# A minibinder against an ArnR1-like winged helix-turn-helix protein

## The starting design and how it sits

The starting design is an 83-residue minibinder that lays two helices against an ArnR1-like winged helix-turn-helix domain-containing protein from Candidatus Methanomassiliicoccus intestinalis. All structures and binding outcomes here are computed predictions, and none comes from an experiment.

Target sequence: MTETYFDRLVKDVLLVINNHPGCCSYTDLLDYAGSKNISEGGLGSVLSHLSLMEFVTVSEKTVYKITAKGTMHLRKCRALPDNQTKLDFLEGL

Starting binder sequence: SSIREVAENLVEHIKKFVPDAEVKVKFDKDKDGDDLLKVRIYLKKKDESKAKLISDFANYFLRFFLGEDFKHEVKVEISDDSS

Co-folded model of the target and the binder:
Amino acid sequence: MTETYFDRLVKDVLLVINNHPGCCSYTDLLDYAGSKNISEGGLGSVLSHLSLMEFVTVSEKTVYKITAKGTMHLRKCRALPDNQTKLDFLEGL
Amino acid sequence: SSIREVAENLVEHIKKFVPDAEVKVKFDKDKDGDDLLKVRIYLKKKDESKAKLISDFANYFLRFFLGEDFKHEVKVEISDDSS
């Protein structure tokens, strides 16, 4: 149960970072955590876990960016769609 | 117990991050007789940024699952040559 809940928090926070590419700061993540009633300890454990797993990188200005490992993890968790819709969306051809 | 289960989960996460780390857990008492969980993490490679991330993770993880008022000590050290 504890592991399942923690795994869900990791996925949810990683998805937030993915959805705000290049502009997801620690302050933005604190606001998200507050809106979901996630404690500072909860957010801190998830963010350090994400960094240790190399799912994100953190700039000197505390901006979080997802890595290829992070997007792969989201696909394994089925939090990201298949690549077919992405091809149609991204290609001007 | 709950404390013991959380400590075991913490060790599993640290071993996932650094498979060759040694983690020692001690269930102790402070000077007032309250529970004190001591965690020592020994890394084979000197990597100050990774050591800080591991320390931060361990402290936050214990606060999150055992509570903000639960007493714990986390220390991350570089192992000397263990030939």

The binder's helix 2 supplies most of the contact. Its Leu53 and Ile54 rest on target Leu52, Phe57 and Tyr60 lie along the helical stretch from target Gly41 to Leu52, and Phe61, Phe64 and Phe65 meet the N-terminal region around target Phe6. From helix 1, His13 touches target Phe6, while Lys16 and Phe17 reach target Met53.

Each round makes one or two replacements in the template, meaning the best design so far, and is judged against it. Replacements are always in the binder.

## Helix 2 along the target's Gly41 to Leu52 stretch

Round 1 makes Ile54Leu, which is predicted to be strongly unfavorable for binding. Ile54 packs against target Leu52, whereas the leucine variant cannot be placed reliably on the target. The two side chains are equally large and similarly hydrophobic, so isoleucine's branching next to the backbone may matter, though this small contact hardly explains so large an effect.

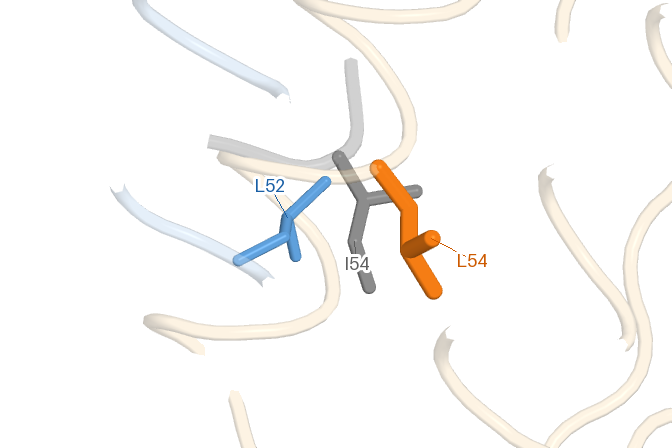
Ile54Leu beside target Leu52, with the old side chain in gray, the new one in orange and target residues in blue. The close-ups each come from a single predicted structure, whose polar contacts are dashed; some don't hold up in repeat predictions, and the text doesn't count them.

In round 2, grafting Phe57Met and Tyr60Phe onto the template greatly loosens its predicted grip. Phe57 spans target Phe6, Ser45, His49 and Leu52, and Tyr60 covers target Gly41, Gly44 and Ser45. The variant trades the first ring for a flexible chain, strips the hydroxyl from the second, and has no dependable docked position. Either change could be responsible.

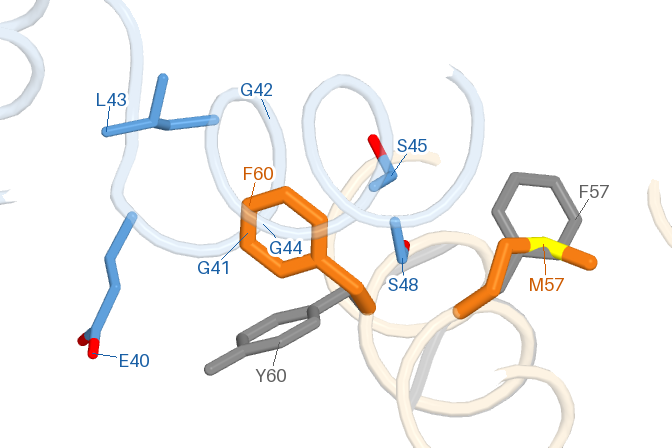
Tyr60Phe and Phe57Met, laid onto the template's pose, with target Glu40 through Ser45 and Ser48.

For round 3, Glu12Asn with Phe57Thr, we would expect far weaker binding than the template's. Asparagine removes a negative charge near target Glu3, which should ease repulsion, but threonine is small and polar and probably cannot fill the space under Phe57. The modelled complex becomes uncertain, and the two effects cannot be separated.

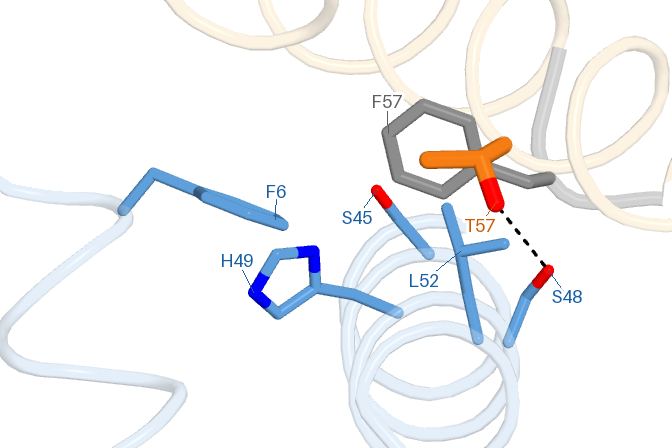
Phe57Thr among target Phe6, Ser45, Ser48, His49 and Leu52.

Swapped into the template in round 4, Asn59Thr and Tyr60Gly severely impair predicted binding. Asn59 has no lasting contact with the target, while Tyr60 lies over target Gly41 and Gly44, whose lack of side chains lets a ring approach the backbone. Glycine removes that cover and tends to destabilize helices, making it the likelier, though unproven, reason that no clear binding mode emerges.

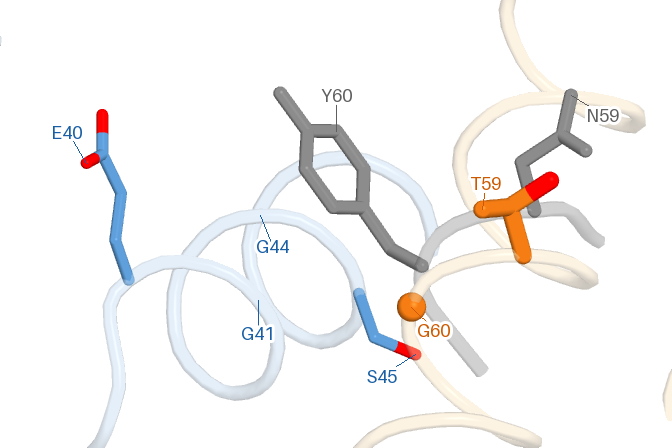
Tyr60Gly and Asn59Thr with target Glu40, Gly41, Gly44 and Ser45.

Round 5 pairs Phe17Leu with Phe57Leu, and the computed verdict is a badly impaired binder. Both original rings press on target His49 and Leu52, with Phe17 also reaching target Met53. Leucine keeps the hydrophobic character but lacks a broad, flat face. Thinning this patch from two sides may be why the variant finds no convincing seat.

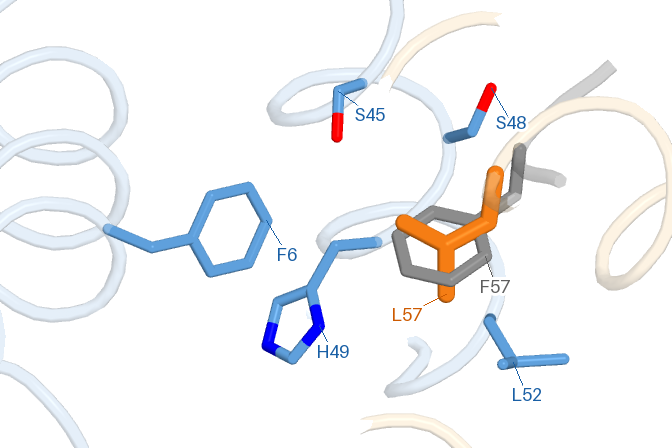
Phe57Leu with target Phe6, Ser45, Ser48, His49 and Leu52.

## The end of helix 2 and the target's N-terminus

The predicted outcome of round 6, Phe65Met, is a loss relative to the template. Phe65 packs on target Thr2 and Phe6, while methionine keeps no consistent contact with the target. A rigid ring seems to hold against this spot better than a flexible chain.

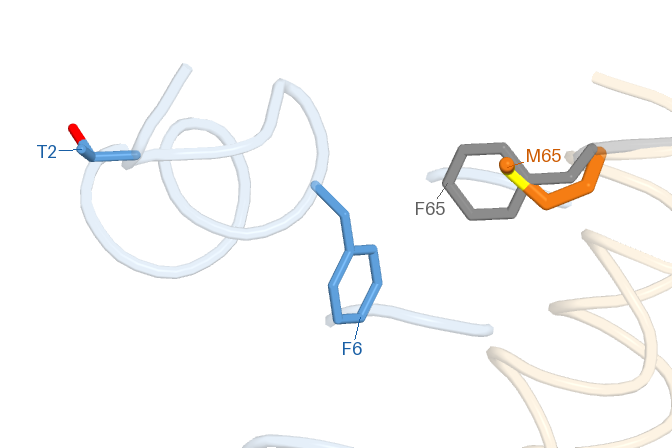
Phe65Met next to target Thr2 and Phe6.

Round 7 combines Asn9Gln and Phe64Asp, a pair computed to be highly unfavorable. Binder Asn9 only grazes target Glu3, but Phe64 nestles among target Tyr5, Leu9, Gly41 and Gly42. The variant cannot be docked with confidence. Putting a small, charged aspartate in that largely nonpolar site is the more plausible cause, although it is not tested alone.

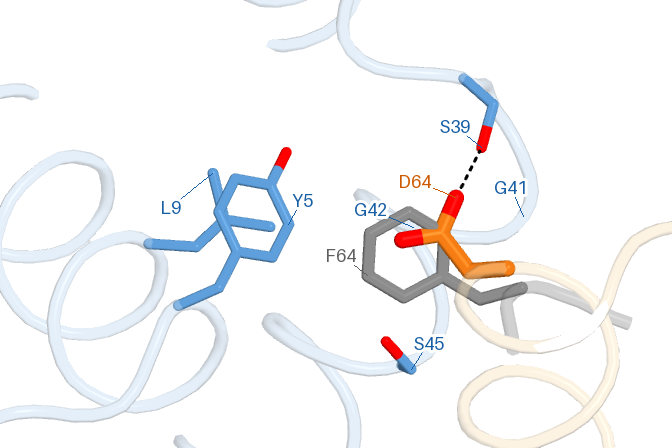
Phe64Asp with target Tyr5, Leu9, Ser39, Gly41, Gly42 and Ser45.

## Around the target's His49 and Ser48

In round 8, grafting Phe17Tyr and Ser49Arg onto the template improves its predicted grip. Tyr17 keeps the phenylalanine's packing on target His49, Leu52 and Met53 and adds a hydrogen bond to His49. Binder position 49 makes no regular target contact as either serine or arginine. Elsewhere, binder Tyr60 now also touches target Glu40.

The new hydrogen bond is an appealing explanation, since histidine offers a polar partner beside an otherwise hydrophobic patch, but an indirect contribution from Arg49 cannot be excluded. Both replacements enter the template.

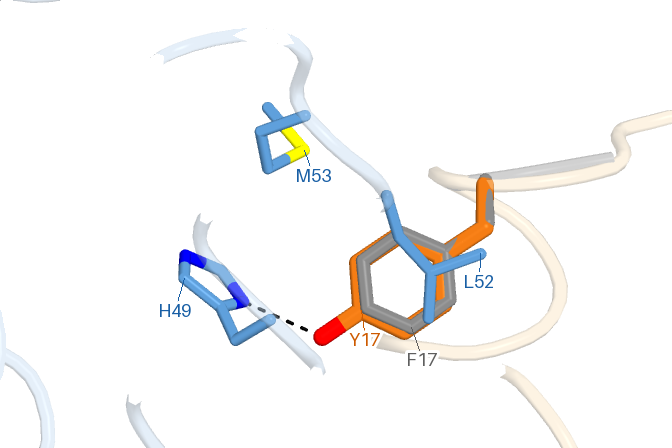
Phe17Tyr against target His49, Leu52 and Met53.

For the Asp56Arg variant of round 9, we would expect much weaker binding than the new template's. Asp56 merely brushes target Ser48, yet with arginine there the binder's placement becomes doubtful. The replacement reverses the charge and adds length at the edge of the interface, but the contacts do not show why that costs so much.

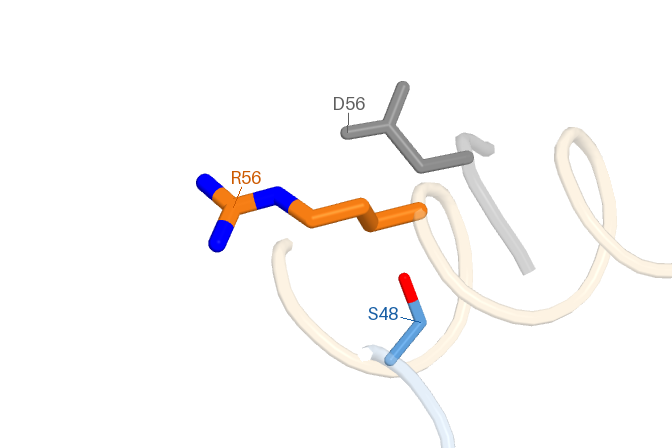
Asp56Arg near target Ser48.

## The aromatic contacts of helix 2

Swapped in for round 10, Phe64Trp sharply impairs predicted binding. Phe64 fits between target Tyr5 and Leu9 on one side and Gly41 and Gly42 on the other, and the tryptophan variant has no trustworthy bound arrangement. Being aromatic is apparently not enough here, perhaps because the site has little room for a double ring.

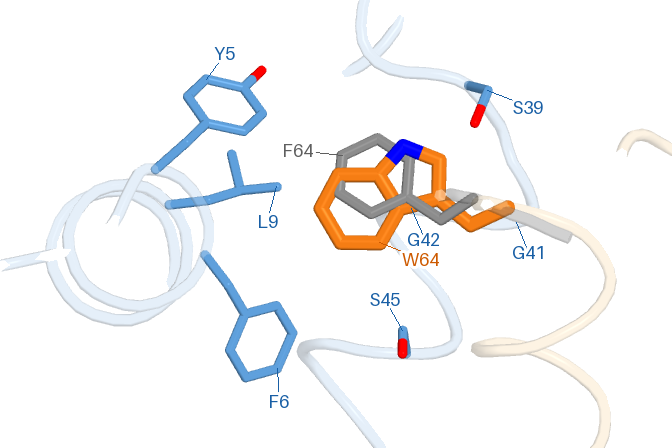
Phe64Trp with target Tyr5, Phe6, Leu9, Ser39, Gly41, Gly42 and Ser45.

Round 11 tries Phe65Tyr, and the modelled verdict is a greatly impaired binder. Tyrosine retains the ring that meets target Thr2 and Phe6, yet the complex is no longer well defined. The added hydroxyl may be crowded or lack a partner. Together with the methionine result, this suggests a preference for a plain, nonpolar ring.

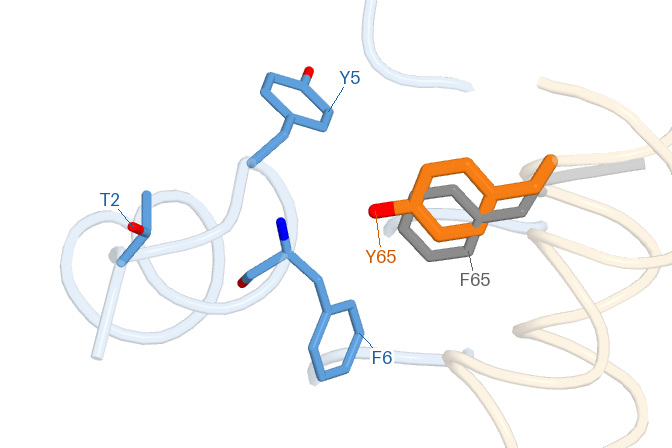
Phe65Tyr beside target Thr2, Tyr5 and Phe6.

The computed outcome of round 12, Asp56Arg with Phe64Leu, is a large loss against the template. The pair alters the light touch on target Ser48 and the packing around target Tyr5 and Leu9, leaving no credible pose. Since Asp56Arg does this on its own, the round says little about leucine at position 64 except that it offers no rescue.

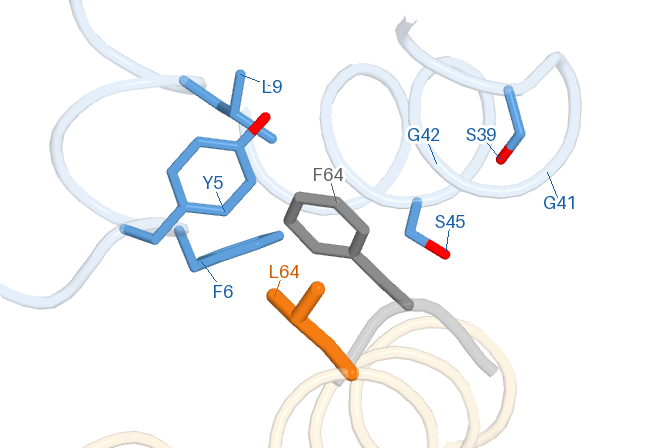
Phe64Leu with target Tyr5, Phe6, Leu9, Ser39, Gly41, Gly42 and Ser45.

Round 13 makes Phe57Ile alone, and the prediction is strongly unfavorable. In the current template, Phe57 bridges target Phe6 and the helix bearing Ser45, Ser48, His49 and Leu52. With isoleucine, the binder does not settle into a reliable position. This isolates position 57 and suggests that the ring's reach and flatness matter, consistent with the earlier methionine, threonine and leucine variants.

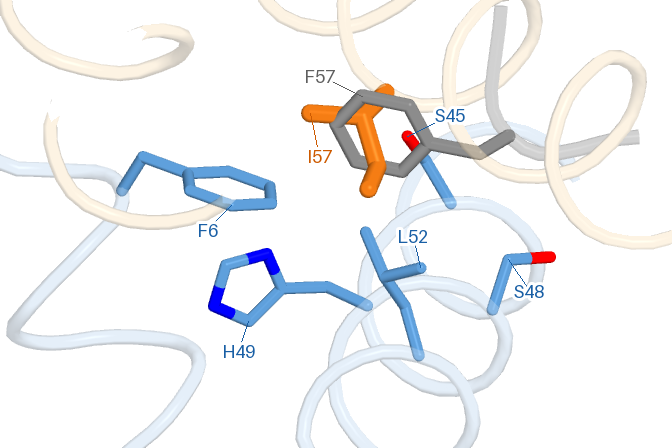
Phe57Ile among target Phe6, Ser45, Ser48, His49 and Leu52.

In round 14, grafting Leu53Tyr and Phe57Leu onto the template drastically loosens its modelled grip. Binder Leu53 sits on target Ser51 and Leu52, one helical turn from Phe57, and the variant leaves the docking unresolved. A new ring at 53 apparently does not make up for the one removed at 57, though the effect of Tyr53 alone remains unknown.

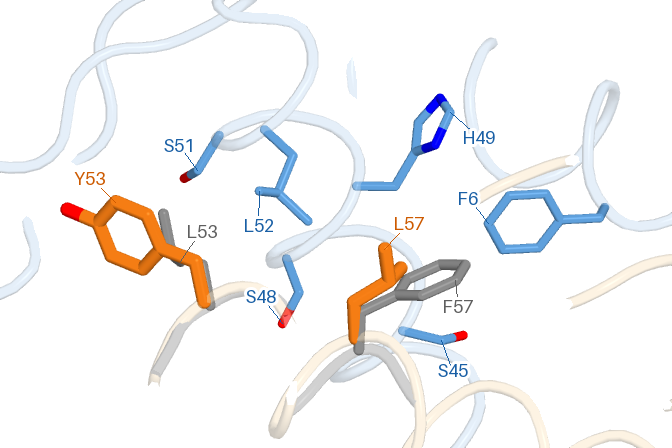
Phe57Leu and Leu53Tyr, laid onto the template's pose, with target Phe6, Ser45, Ser48, His49, Ser51 and Leu52.

## Near the target's Glu3 and Gly41

For round 15, Glu12Asn with Glu68Met, we would expect binding far below the template's. Glu12 lies close to the like charge of target Glu3, and Glu68, in a binder loop, skims target Gly41. Removing the repulsion looks helpful on paper, yet the variant has no secure placement. These peripheral contacts do not explain the result, and neither replacement is tested separately.

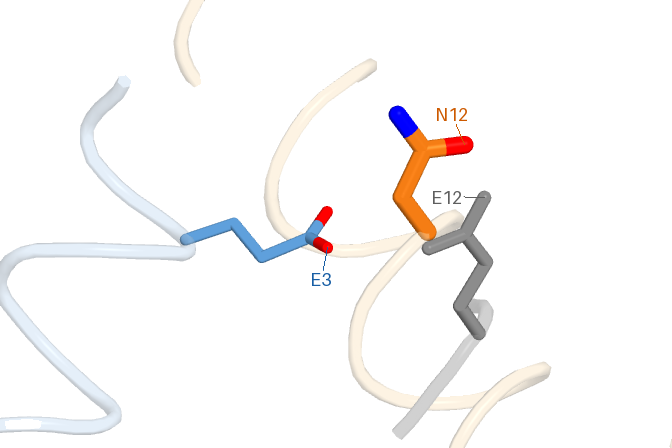
Glu12Asn near target Glu3.

Swapped into the template in round 16, Phe61Tyr boosts predicted binding. Phe61 packs on target Phe6 and Ser45, and Tyr61 gives up that packing for a hydrogen bond to target Glu3. Helix 1 joins in, with binder His13 now hydrogen bonding to Glu3 and binder Asn9 packing against it.

A carboxylate is a good acceptor for a tyrosine hydroxyl, so the gain plausibly comes from this small polar network. With only one replacement made, the credit belongs to Phe61Tyr, and it is carried into the template.

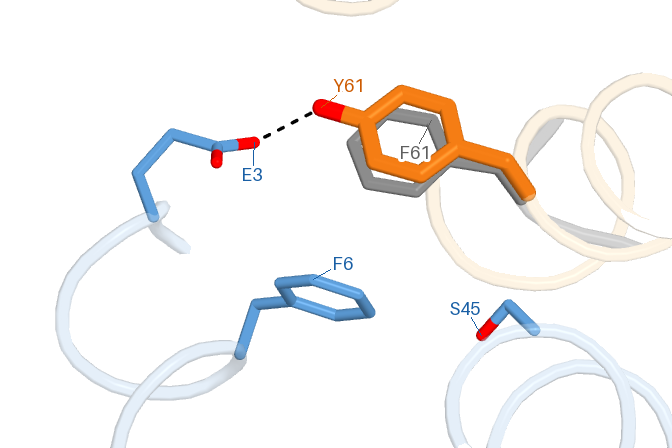
Phe61Tyr with target Glu3, Phe6 and Ser45.

## The contact with the target's Leu52

Round 17 tries Ile54Tyr, and the predicted verdict is a much poorer binder than the template. Ile54 still rests on target Leu52, whereas the tyrosine variant yields no believable complex. As both a bulky ring and the same-sized leucine fare badly, the position may depend on isoleucine's particular shape, possibly for packing within the binder too.

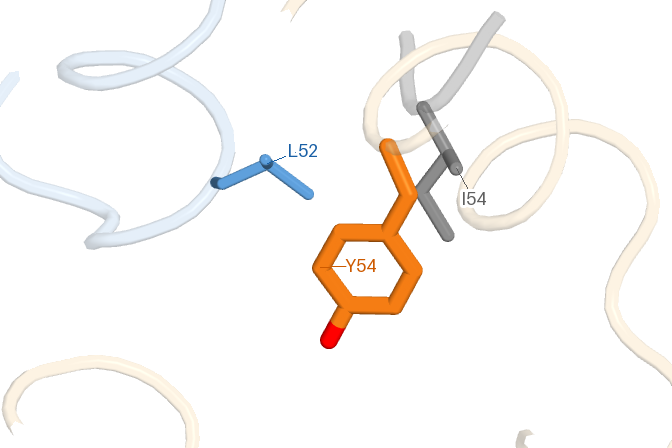
Ile54Tyr beside target Leu52.

## The resulting interface

The best design overall is the round 16 template, which carries Phe17Tyr, Ser49Arg and Phe61Tyr. It is predicted to bind far better than the starting design, and its interface is modelled with confidence.

Final binder sequence: SSIREVAENLVEHIKKYVPDAEVKVKFDKDKDGDDLLKVRIYLKKKDERKAKLISDFANYYLRFFLGEDFKHEVKVEISDDSS

Alongside the hydrogen bonds from Tyr17, Tyr61 and His13, binder Arg63 forms a salt bridge with target Glu40, and binder Ser1 hydrogen bonds to the backbone of target Met1. Binder Phe64 and Phe65 also pack on Met1.

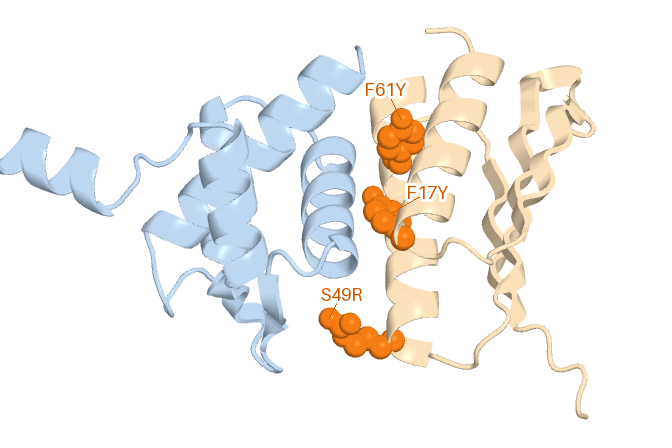
The whole final complex, with the target in pale blue, the binder in pale orange and side chains that differ from the start as orange spheres.

## What this target wants from a binder

The predictions favor a closely fitted hydrophobic face on helix 2. Binder position 57 wants phenylalanine to bridge target Phe6, His49 and Leu52, position 64 wants phenylalanine beside target Tyr5 and Leu9, and position 65 wants phenylalanine against target Thr2 and Phe6. Position 54 favors isoleucine on target Leu52. Leu53 and Tyr60 are sensible to keep, although each is only changed in combination.

Around that core, the predictions favor rings that also offer a hydrogen bond where the target has a partner waiting. Tyr61 facing target Glu3, supported by binder His13, is the clearest case. Tyr17 facing target His49 is a likely second, with the caveat that it arrives together with Arg49.

The models argue against non-aromatic side chains at 57, tryptophan and probably aspartate at 64, methionine or tyrosine at 65, leucine or tyrosine at 54, and arginine at 56. Chemical similarity is a poor guide on this surface: the same phenylalanine-to-tyrosine replacement is predicted to help at 61, where the hydroxyl reaches target Glu3, and to do severe harm one turn away at 65.